# Shaping an antibody against the Pam3 plug gp18 domain

The starting design is an antibody Fv of 227 residues whose position on its target cannot be modelled with confidence. That target is a cyanophage baseplate Pam3 plug gp18 domain-containing protein from Enterobacteriaceae, possibly shown here as a single domain. All structures, and all verdicts on whether binding rises, falls or holds, are computed rather than measured.

Target sequence: MQPAYYEINVIPSIADQEFTSSLNGVVLNMRLFFATTTKLWWLEISDADMTVTLSQICLRPGVWHKLSGKMPGYTGAGAVGVARLRPNEPFGDVNAFAGGFGLFFYDEVESE

Starting design: VH: QVQLVQSGAEVKKPGASVKVSCKASGYNFTWNNMNWVRQAPGQGLEWMGEIIVKSGFSYYDEKFQGRVTMTRDTSISTAYMELSRLRSDDTAVYYCARSRLIGFFNLDYWGQGTTVTVSS VL: DIQMTQSPSFLSASVGDRVTITCRASQSIDDDLAWYQQKPEKAPKRLIYKADNLESGVPSRFSGSGSGTEFTLTISSLQPEDFATYYCQQGFEDVVTFGQGTKLEIK

The two are predicted to dock like this:
């Protein structure tokens, strides 16, 4: 089985957005925001009905965050993170997701 | 299972160009990147550059800027590295090596290597 | 450019010894460091990624540690198949850099 990969669609160049996303059939509330003082991107994740403890993730390109270790009650394999799509673009910029970077989920289940 | 299979050995004269291919199988080619690393006889590993397969953008170590071009053909899951204006000190084994677009950038799978010999 | 310096460049050891190889970065690379083993006439093989994560199928006698600028690879009890050249590699920024290598030979 190939690992499952897909992009979490976000509106580019928006410093603070909230949306729902389905990851492996689990519907989650997400907030993606850019802290302008520190120039850091953050992803907050909660249960869509707000009964799950929030996880707040500092995003860095190439750093992947397993959801099972971040969210009590989430039992799926998989990680969320950021990948570079174009060279020579800064991540610490409100325009990071306007083509230079993407927000992704992957499930690490490998084929035999 | 992940495999990277490279084209065969090449013998070239100074001033010529060489194009090495790397055919990938066993994984999703467009969701991973391809690096090129060379090793001169008796020497260490030297990173040449990377192509971001999903976007088609490449970037190179400055030592090779202007002489190297990295490309890919997603329809046949193949990456290419072309090195021009060859010199005798370009004699080396050239490796392709996968890095993840998603996950860690470290080079997790390597091709078997392609020996390029540049001699007059 | 981030420079990676391995120490030692050459190491002679006996089967059963504990061996430590050090890699130093010219600036902080957080934990974005990998270790590779290369045997003669073969492609390098990744052993450790992200400083301390053991690759699947790599024996548990291998371990990695460190963050920032100083990293170590340790082989707790050297086996005959471990005699090889070892490289560290950083990928913190756009450019990948290898250390110069450490050749590990049988005493």
């Amino acid at each position: 089985m190939q690992p499952a990969y897909y992009e979490i669609n976000v509106i580019p160049s928006i410093a603070d957005q909230e949306f729902t996303s389905s990851l492996n059939g689990v519907v989650l509330n997400m907030r993606l925001f850019f802290a302008t003082t520190t120039k850091l991107w953050w992803l907050e994740i909660s249960d869509a009905d707000m009964t799950v403890t929030l996880s707040q993730i500092c995003l860095r390109p190439g750093v992947w965050h397993k959801l099972s270790g971040k969210m009590p009650g989430y039992t799926g394999a998989g990680a969320v993170g950021v990948a570079r799509l174009r060279p020579n673009e800064p991540f610490g910029d409100v325009n990071a997701f306007a083509g230079g970077f993407g927000l992704f989920f992957y499930d690490e289940v490998e084929s035999e | 299972q992940v495999q990277l299979v490279q084209s065969g050995a090449e013998v070239k004269k100074p001033g010529a160009s060489v194009k090495v291919s790397c055919k990938a199988s066993g994984y999703n080619f467009t969701w991973n990147n391809m690096n090129w690393v060379r090793q001169a006889p008796g020497q260490g590993l030297e990173w040449m550059g990377e192509i971001i397969v999903k976007s088609g953008f490449s970037y190179y170590d400055e030592k090779f800027q202007g002489r190297v071009t990295m490309t890919r053909d997603t329809s046949i899951s193949t990456a290419y590295m072309e090195l021009s204006r060859l010199r005798s000190d370009d004699t080396a084994v050239y490796y392709c090596a996968r890095s993840r677009l998603i996950g860690f950038f470290n080079l997790d799978y390597w091709g078997q290597g392609t020996t390029v010999t540049v001699s007059s | 450019d981030i420079q990676m310096t391995q120490s030692p460049s050459f190491l002679s050891a006996s089967v059963g010894d504990r061996v430590t190889i050090t890699c130093r970065a010219s600036q902080s690379i957080d934990d974005d460091l990998a270790w590779y083993q290369q045997k003669p006439e073969k492609a390098p093989k990744r052993l450790i990624y992200k400083a301390d994560n053991l690759e699947s199928g790599v024996p548990s006698r291998f371990s990695g540690s460190g963050s920032g600028t100083e990293f170590t690879l340790t082989i707790s009890s050297l086996q005959p198949e471990d005699f090889a050249t070892y490289y560290c590699q950083q990928g913190f920024e756009d450019v990948v850099t290898f250390g110069q290598g450490t050749k590990l030979e049988i005493k």

Numbering runs sequentially along each chain, without an antibody scheme. Each variant is built on and compared with the parent sequence, the best design so far.

## 1. What happens with VH W31L, I52L, F57I and I102V?

The variant is disfavored by the calculation, and the starting design remains the parent sequence. The substitutions replace aromatic rings in CDR-H1 and CDR-H2 and reshape aliphatic side chains in CDR-H2 and CDR-H3. Neither design is reliably placed on the target, so contacts cannot explain the result.

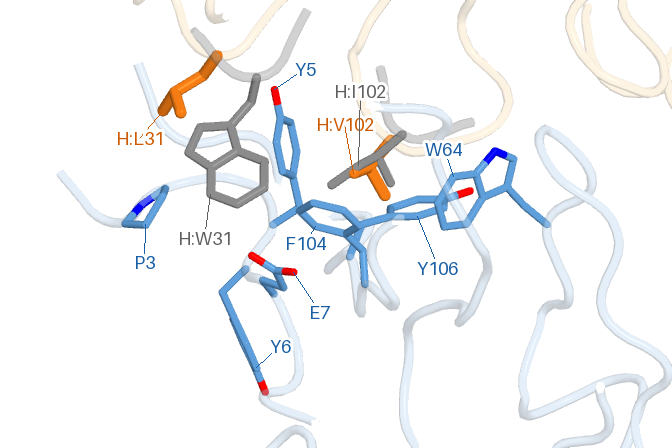
VH I102V and W31L with target Y5, Y6, W64, F104 and Y106, showing old side chains in gray, new ones in orange and target residues in blue. The close-ups each come from a single predicted structure, whose polar contacts are dashed; the description keeps to bonds found in a majority of the models.

## 2. How do VH K54R, I102V and G103L fare with VL F92D?

Predicted affinity is lower, and the set is dropped. Leucine adds bulk at a flexible CDR-H3 glycine, while aspartate puts a charge in place of a CDR-L3 ring. Either might be costly, but there is no dependable binding geometry to show it.

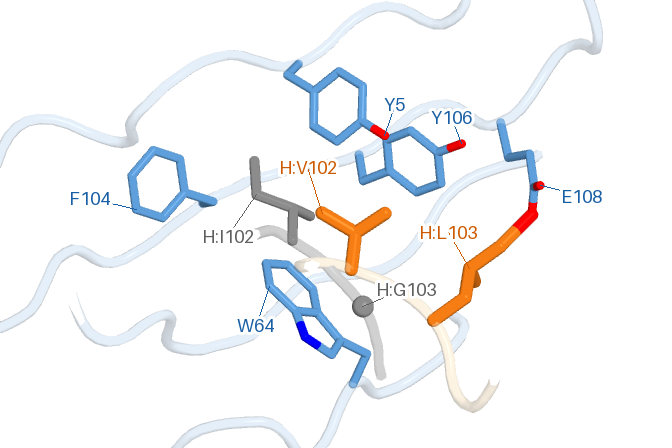
VH I102V and G103L with target Y5, W64, F104, Y106 and E108.

## 3. What does VH L101I do alone?

It is predicted to destabilize the complex, so leucine stays. Isoleucine is the same size but branches closer to the backbone, which may restrict the shape of CDR-H3. With the antibody's placement still uncertain, that is only an inference.

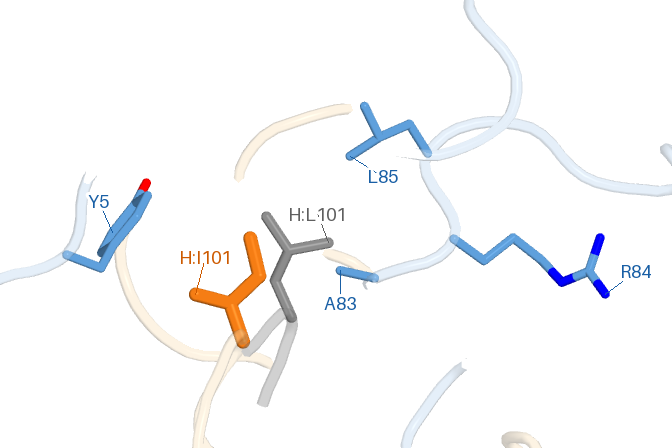
VH L101I with target Y5, A83, R84 and L85.

## 4. What is the effect of VH W31Y?

The substitution is favored by the calculation and enters the parent sequence. The antibody now takes a well-defined position, with VH Y31 of CDR-H1 lying against target Y5, Y6 and F104. Tyrosine offers this aromatic patch a flat ring, and probably fits where the larger tryptophan does not.

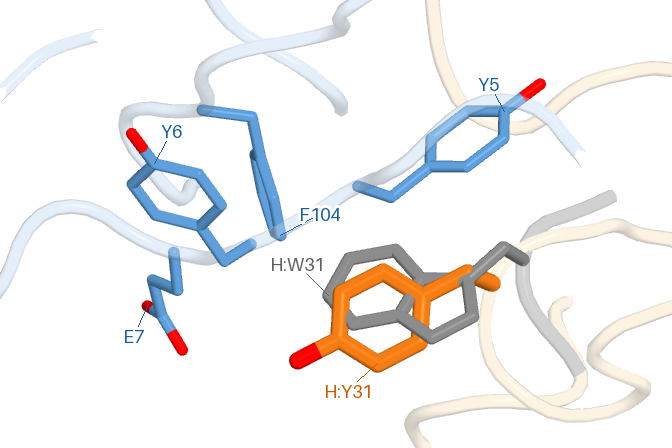
VH W31Y with target Y5, Y6, E7 and F104.

## 5. What follows from VH Y31W, I52V, F57M and S58D?

Predicted affinity is far lower, and the parent sequence stands. In the parent, VH Y31 meets the aromatic patch, VH I52 rests on target L85, VH F57 covers target R86 and P87, and VH S58 grazes that proline. The variant has no reliable placement. Restoring tryptophan is a likely contributor, given variant 4, though the CDR-H2 substitutions may add to the loss.

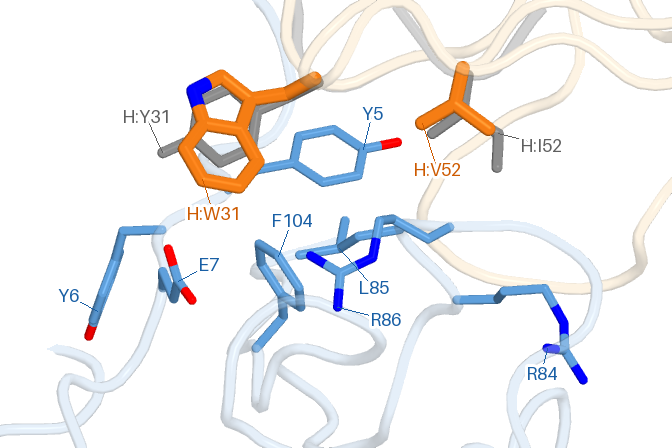
VH Y31W and I52V, with the variant laid onto the earlier design's pose, beside target Y5, Y6, L85 and F104.

## 6. How do VH Y27F, N32D and Y59L work with VL D94I?

The calculation disfavors them, and none is kept. In the parent, VL D94 of CDR-L3 forms a salt bridge with target R84 and VH Y59 leans on target P87, while VH Y27 and N32 only brush target Q2 and Y5, respectively. Removing the charge or the ring beside the proline could matter, but the variant's own contacts are unresolved.

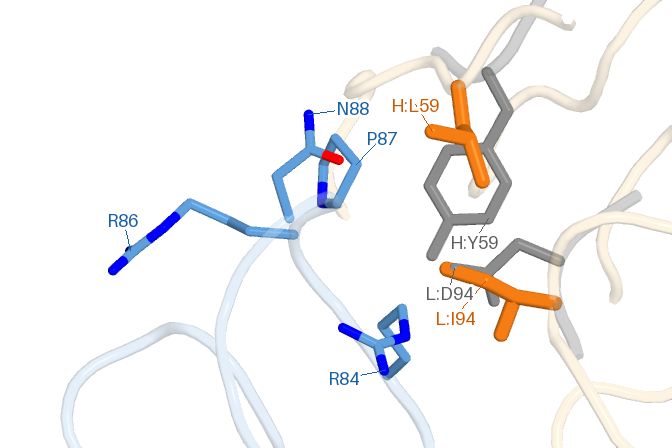
VH Y59L and VL D94I with target R84, R86, P87 and N88.

## 7. What comes of VH N33Y?

Predicted affinity is about the same, so the parent sequence keeps asparagine. That CDR-H1 residue has no lasting target contact, whereas tyrosine hydrogen-bonds to the backbone of target R84. Packing is lost between VH Y31 and target Y6 and between VH S55 and target L85, which may cancel the gain.

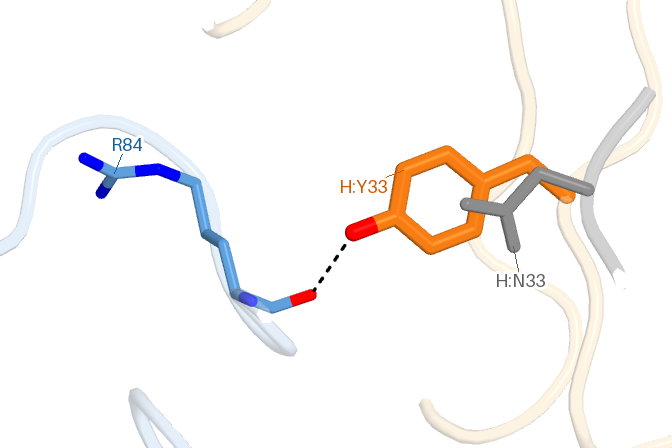
VH N33Y with target R84.

## 8. What happens with VH G26H, Y31L, F57H and I102M?

Together they are predicted to destabilize the complex and are discarded. The parent's VH G26 backbone hydrogen-bonds to target Q2, and VH I102 sits among target Y5, W64, F104 and Y106. The packing rings at VH 31 and 57 change too. With so much altered and no trustworthy placement, the cause cannot be singled out.

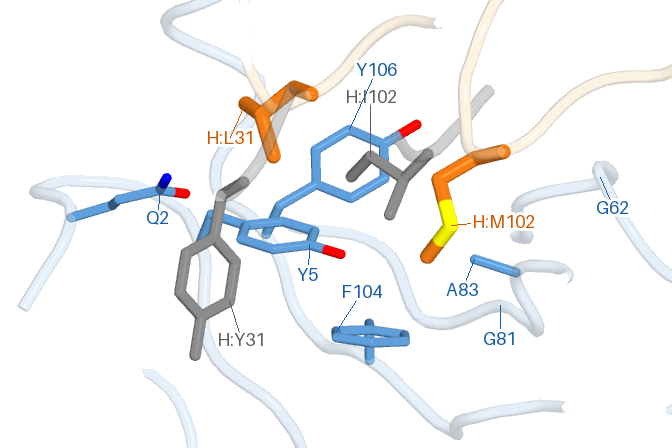
VH I102M and Y31L with target Y5, G62, A83, F104 and Y106.

## 9. How do VH Y27Q, F57W and S58V fare with VL D94E?

This variant is disfavored, leaving the parent sequence unchanged. VH Y27 and S58 are peripheral, so the likelier causes are a bulkier ring against target R86 and P87 or a longer acid facing target R84. Similar chemistry need not preserve fit, although the modelled complex is too uncertain to test either idea.

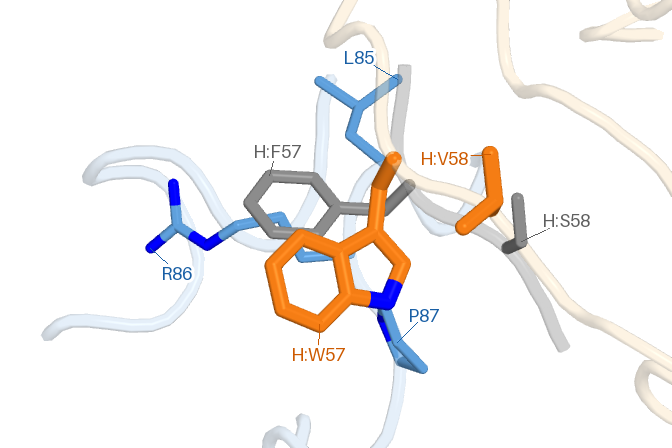
VH F57W and S58V with target L85, R86 and P87.

## 10. What does VH R100K do?

The calculation finds little difference, and arginine is retained. From CDR-H3 it hydrogen-bonds to target Y5 and Y106 and lies against the latter, while lysine holds no steady contact. The bond from VH G26 to target Q2 also goes, but VH I102 gains packing with target G62, V82 and A83, perhaps compensating.

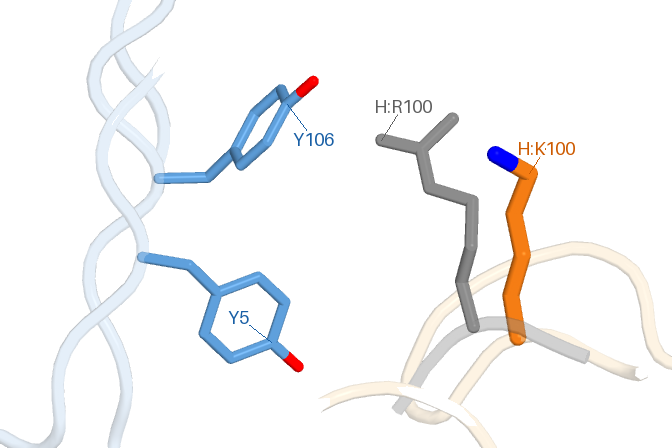
VH R100K with target Y5 and Y106.

## 11. What is the effect of VH G26Y, I52P, S55D and F104S?

Predicted affinity is lower, so the set is left behind. In the parent, VH I52 and S55 both touch target L85, and the serine hydrogen-bonds to its backbone. Proline and a charged aspartate may disturb that arrangement. VH G26, bonded to target Q2, and VH F104, skimming target G62 and W64, also change, and no clear binding geometry emerges.

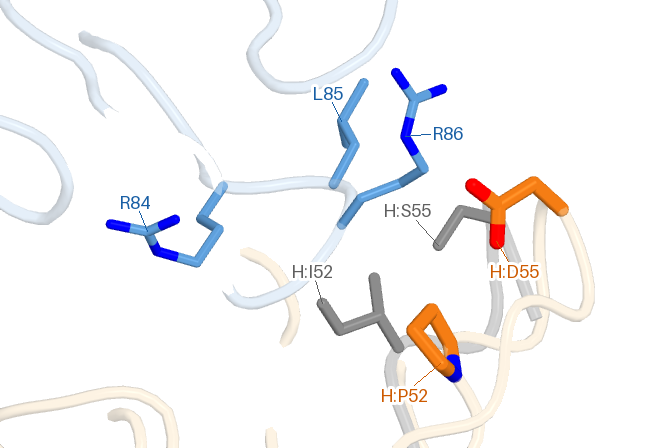
VH I52P and S55D with target R84, L85 and R86.

## 12. What follows from VH V53I, F57D, G103S and F104Y?

The combination is predicted to destabilize the complex and is not adopted. VH V53 has no persistent target contact, and VH G103 and F104 only graze target G62 and W64. Losing the VH F57 ring over target R86 and P87 is a plausible cause, but the variant cannot be positioned well enough to tell.

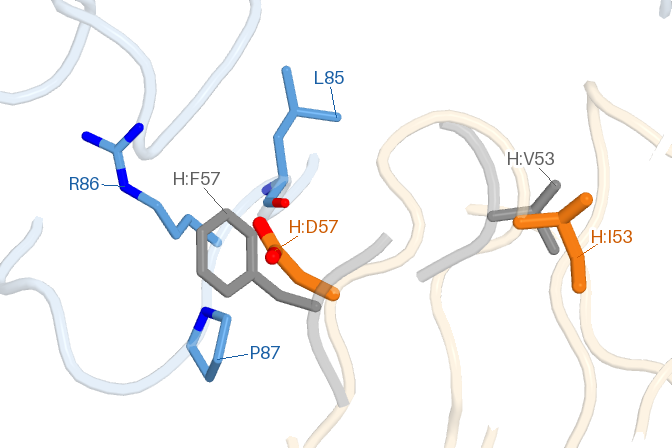
VH F57D and V53I with target L85, R86 and P87.

## 13. How do VH K54Y, L101F and F104M work with VL D94W?

Predicted affinity is far higher, and this becomes the parent sequence. VH Y54 replaces lysine's salt bridge to target E7 with a hydrogen bond, while still lying against target L85 and F104. VH F101 keeps leucine's contacts with target A83 and F104 and also reaches L85. VH M104 only brushes target G62.

VL W94 gives up the salt bridge to target R84 and rests against both that arginine and target P61. VH E50 now pairs with the arginine, VH I52 touches it, and VH I102 reaches target G62. Meanwhile VH Y31 loses target Y6, and VH R100 loses target Y106. Fuller aromatic cover of the hydrophobic surface around target L85 may explain the gain, but no substitution is isolated.

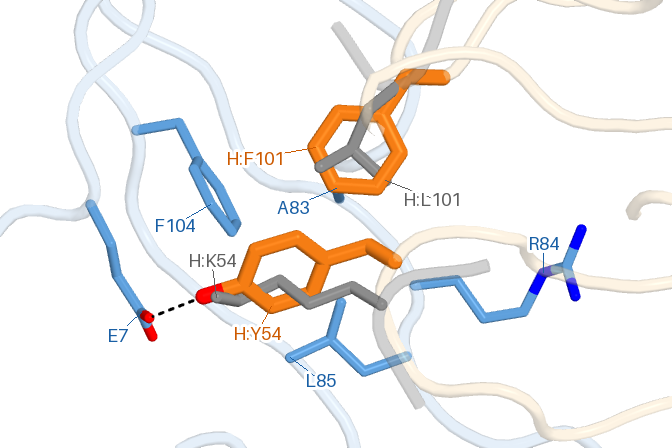
VH L101F and K54Y with target E7, A83, R84, L85 and F104.

## 14. What comes of VH F57V, S58T, F101L and I102P?

The calculation strongly disfavors the variant, and it is set aside. Its placement is uncertain, and it lacks the rings that meet target R86 and P87 (VH F57) and target A83, L85 and F104 (VH F101). Proline may also distort CDR-H3 where VH I102 nestles against target G62 to W64 and G81 to A83. VH S58 has little contact to lose.

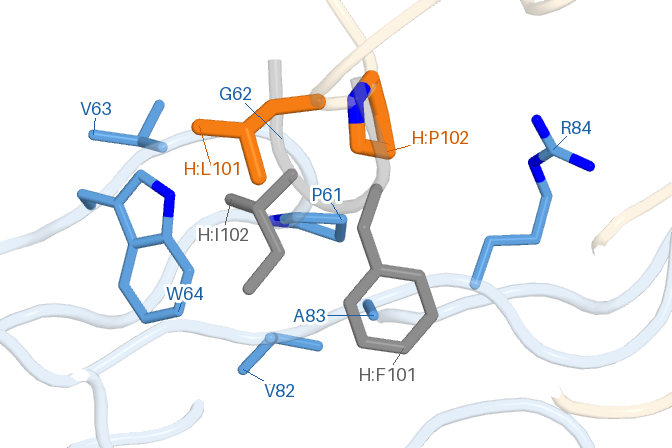
VH I102P and F101L, with the variant laid onto the earlier design's pose, beside target G62, W64, V82 and A83.

## 15. What happens with VH N32S and N33Y?

The pair is predicted to stabilize the complex and is carried forward. Neither asparagine steadily contacts the target, nor does the new serine, but VH Y33 hydrogen-bonds to the backbone of target R84 and also packs against that residue. VH Y59 gains target N88, VH I102 trades target G62 and V63 for Y5 and F104, and VH S55 loses its packing with target L85. Since N33Y is neutral in variant 7, any benefit from it seems to depend on VH S32 or the newer parent.

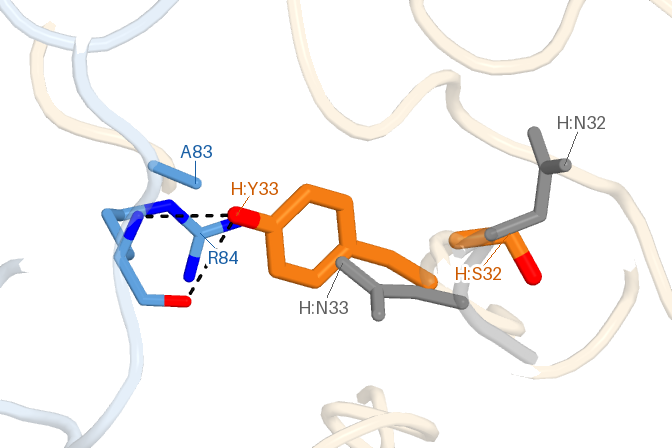
VH N33Y and N32S with target A83 and R84.

## 16. What do VH Y33L and G103D do?

Predicted affinity is much lower, so both parent residues stay. Leucine loses tyrosine's hold on target R84, and aspartate loses the main-chain hydrogen bond between VH G103 and target G62. The antibody shifts, breaking the VH E50 salt bridge and the contact of VH Y59 with target N88, while VH I102 swaps packing for a backbone hydrogen bond to target Y5. The replaced residues probably help set the orientation, though their shares cannot be separated.

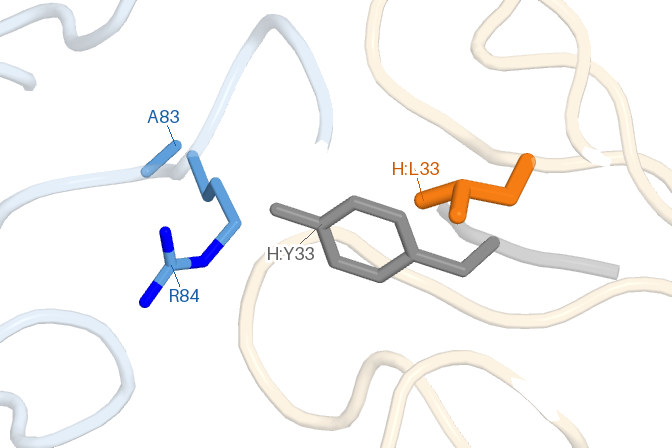
VH Y33L with target A83 and R84.

## 17. What is the effect of VH N28S?

Predicted affinity is essentially unchanged, and the parent sequence stands. VH N28 in CDR-H1 hydrogen-bonds through its backbone to target Q2. Serine instead bonds to the backbone of target P3 and touches target Y5, apparently an even exchange.

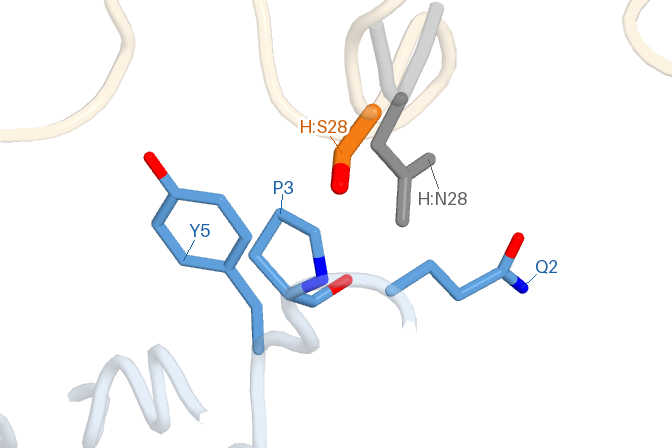
VH N28S with target Q2, P3 and Y5.

## 18. How do VH N28S, S55T and S58T fare with VL W94D?

They are favored by the calculation and all are kept. VH S28 repeats the exchange in variant 17. VH T55 preserves serine's hydrogen bond to the backbone of target L85 and adds packing there, plausibly through its extra methyl group. VH T58, like serine, only skims target P87.

VL D94 gives up tryptophan's contact with target P61, restores the salt bridge to target R84 and hydrogen-bonds to the backbone of target N88. The VH F101 backbone gains a bond to target W64, while VH I102 loses target G81 and F104. VH T55 and VL D94 are reasonable candidates for the gain, but neither is tested alone.

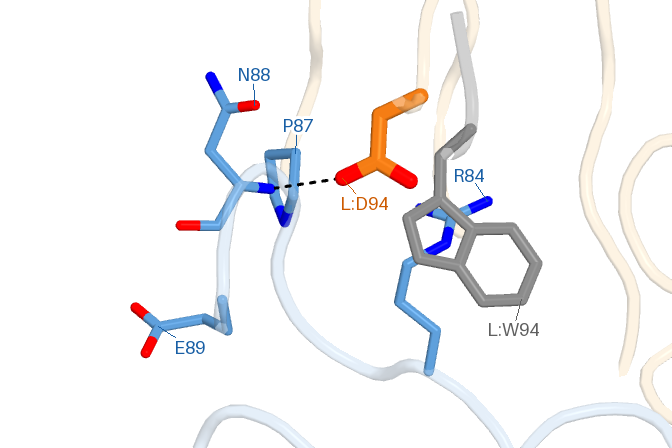
VL W94D, with the old binder laid onto the new pose, beside target R84, P87, N88 and E89.

## What does this target want from a binder?

Variant 18 is the best design overall, with a confidently modelled interface and far higher predicted affinity than the start. It carries VH N28S, W31Y, N32S, N33Y, K54Y, S55T, S58T, L101F and F104M, while VL returns to its starting sequence.

Final design: VH: QVQLVQSGAEVKKPGASVKVSCKASGYSFTYSYMNWVRQAPGQGLEWMGEIIVYTGFTYYDEKFQGRVTMTRDTSISTAYMELSRLRSDDTAVYYCARSRFIGMFNLDYWGQGTTVTVSS VL: DIQMTQSPSFLSASVGDRVTITCRASQSIDDDLAWYQQKPEKAPKRLIYKADNLESGVPSRFSGSGSGTEFTLTISSLQPEDFATYYCQQGFEDVVTFGQGTKLEIK

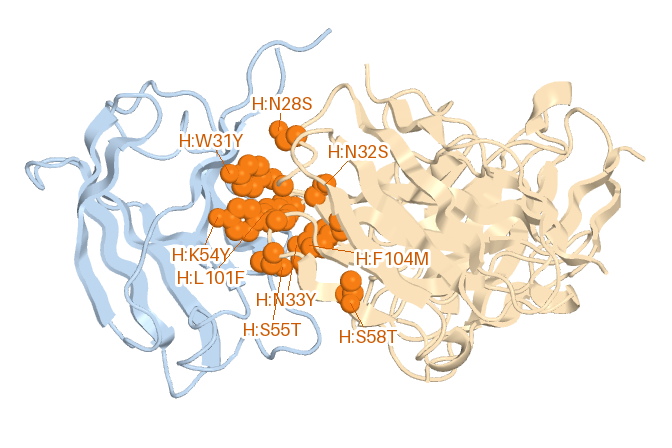
The whole final complex, with the target in pale blue, the binder in pale orange and side chains that differ from the start as orange spheres.

The predictions favor aromatic side chains over the surface formed by target Y5, A83, L85 and F104. Tyrosine at VH 31 has the clearest support, being favored on its own over tryptophan. VH F101 and Y54 extend that cover, and the latter also hydrogen-bonds to target E7. Nearby, aliphatic VH I102 meets target W64 and Y106, and glycine at VH 103 bonds through its backbone to target G62.

Around target R84, the favored design combines acids at VH 50 and VL 94 with packing from VH Y33, M104 and F105. Along target L85 to N88, it places hydrophobic VH I52, F57 and Y59. Hydroxyl-bearing VH S28, Y33 and T55 hydrogen-bond to the target backbone.

The predictions argue against tryptophan at VH 31, isoleucine at VH 101 in the starting design, and sets that replace VH F57 or I102, put proline at VH 52, enlarge VH G103 or remove the VH Y33 ring. Most of these warnings come from grouped substitutions, so they are less certain for any single position.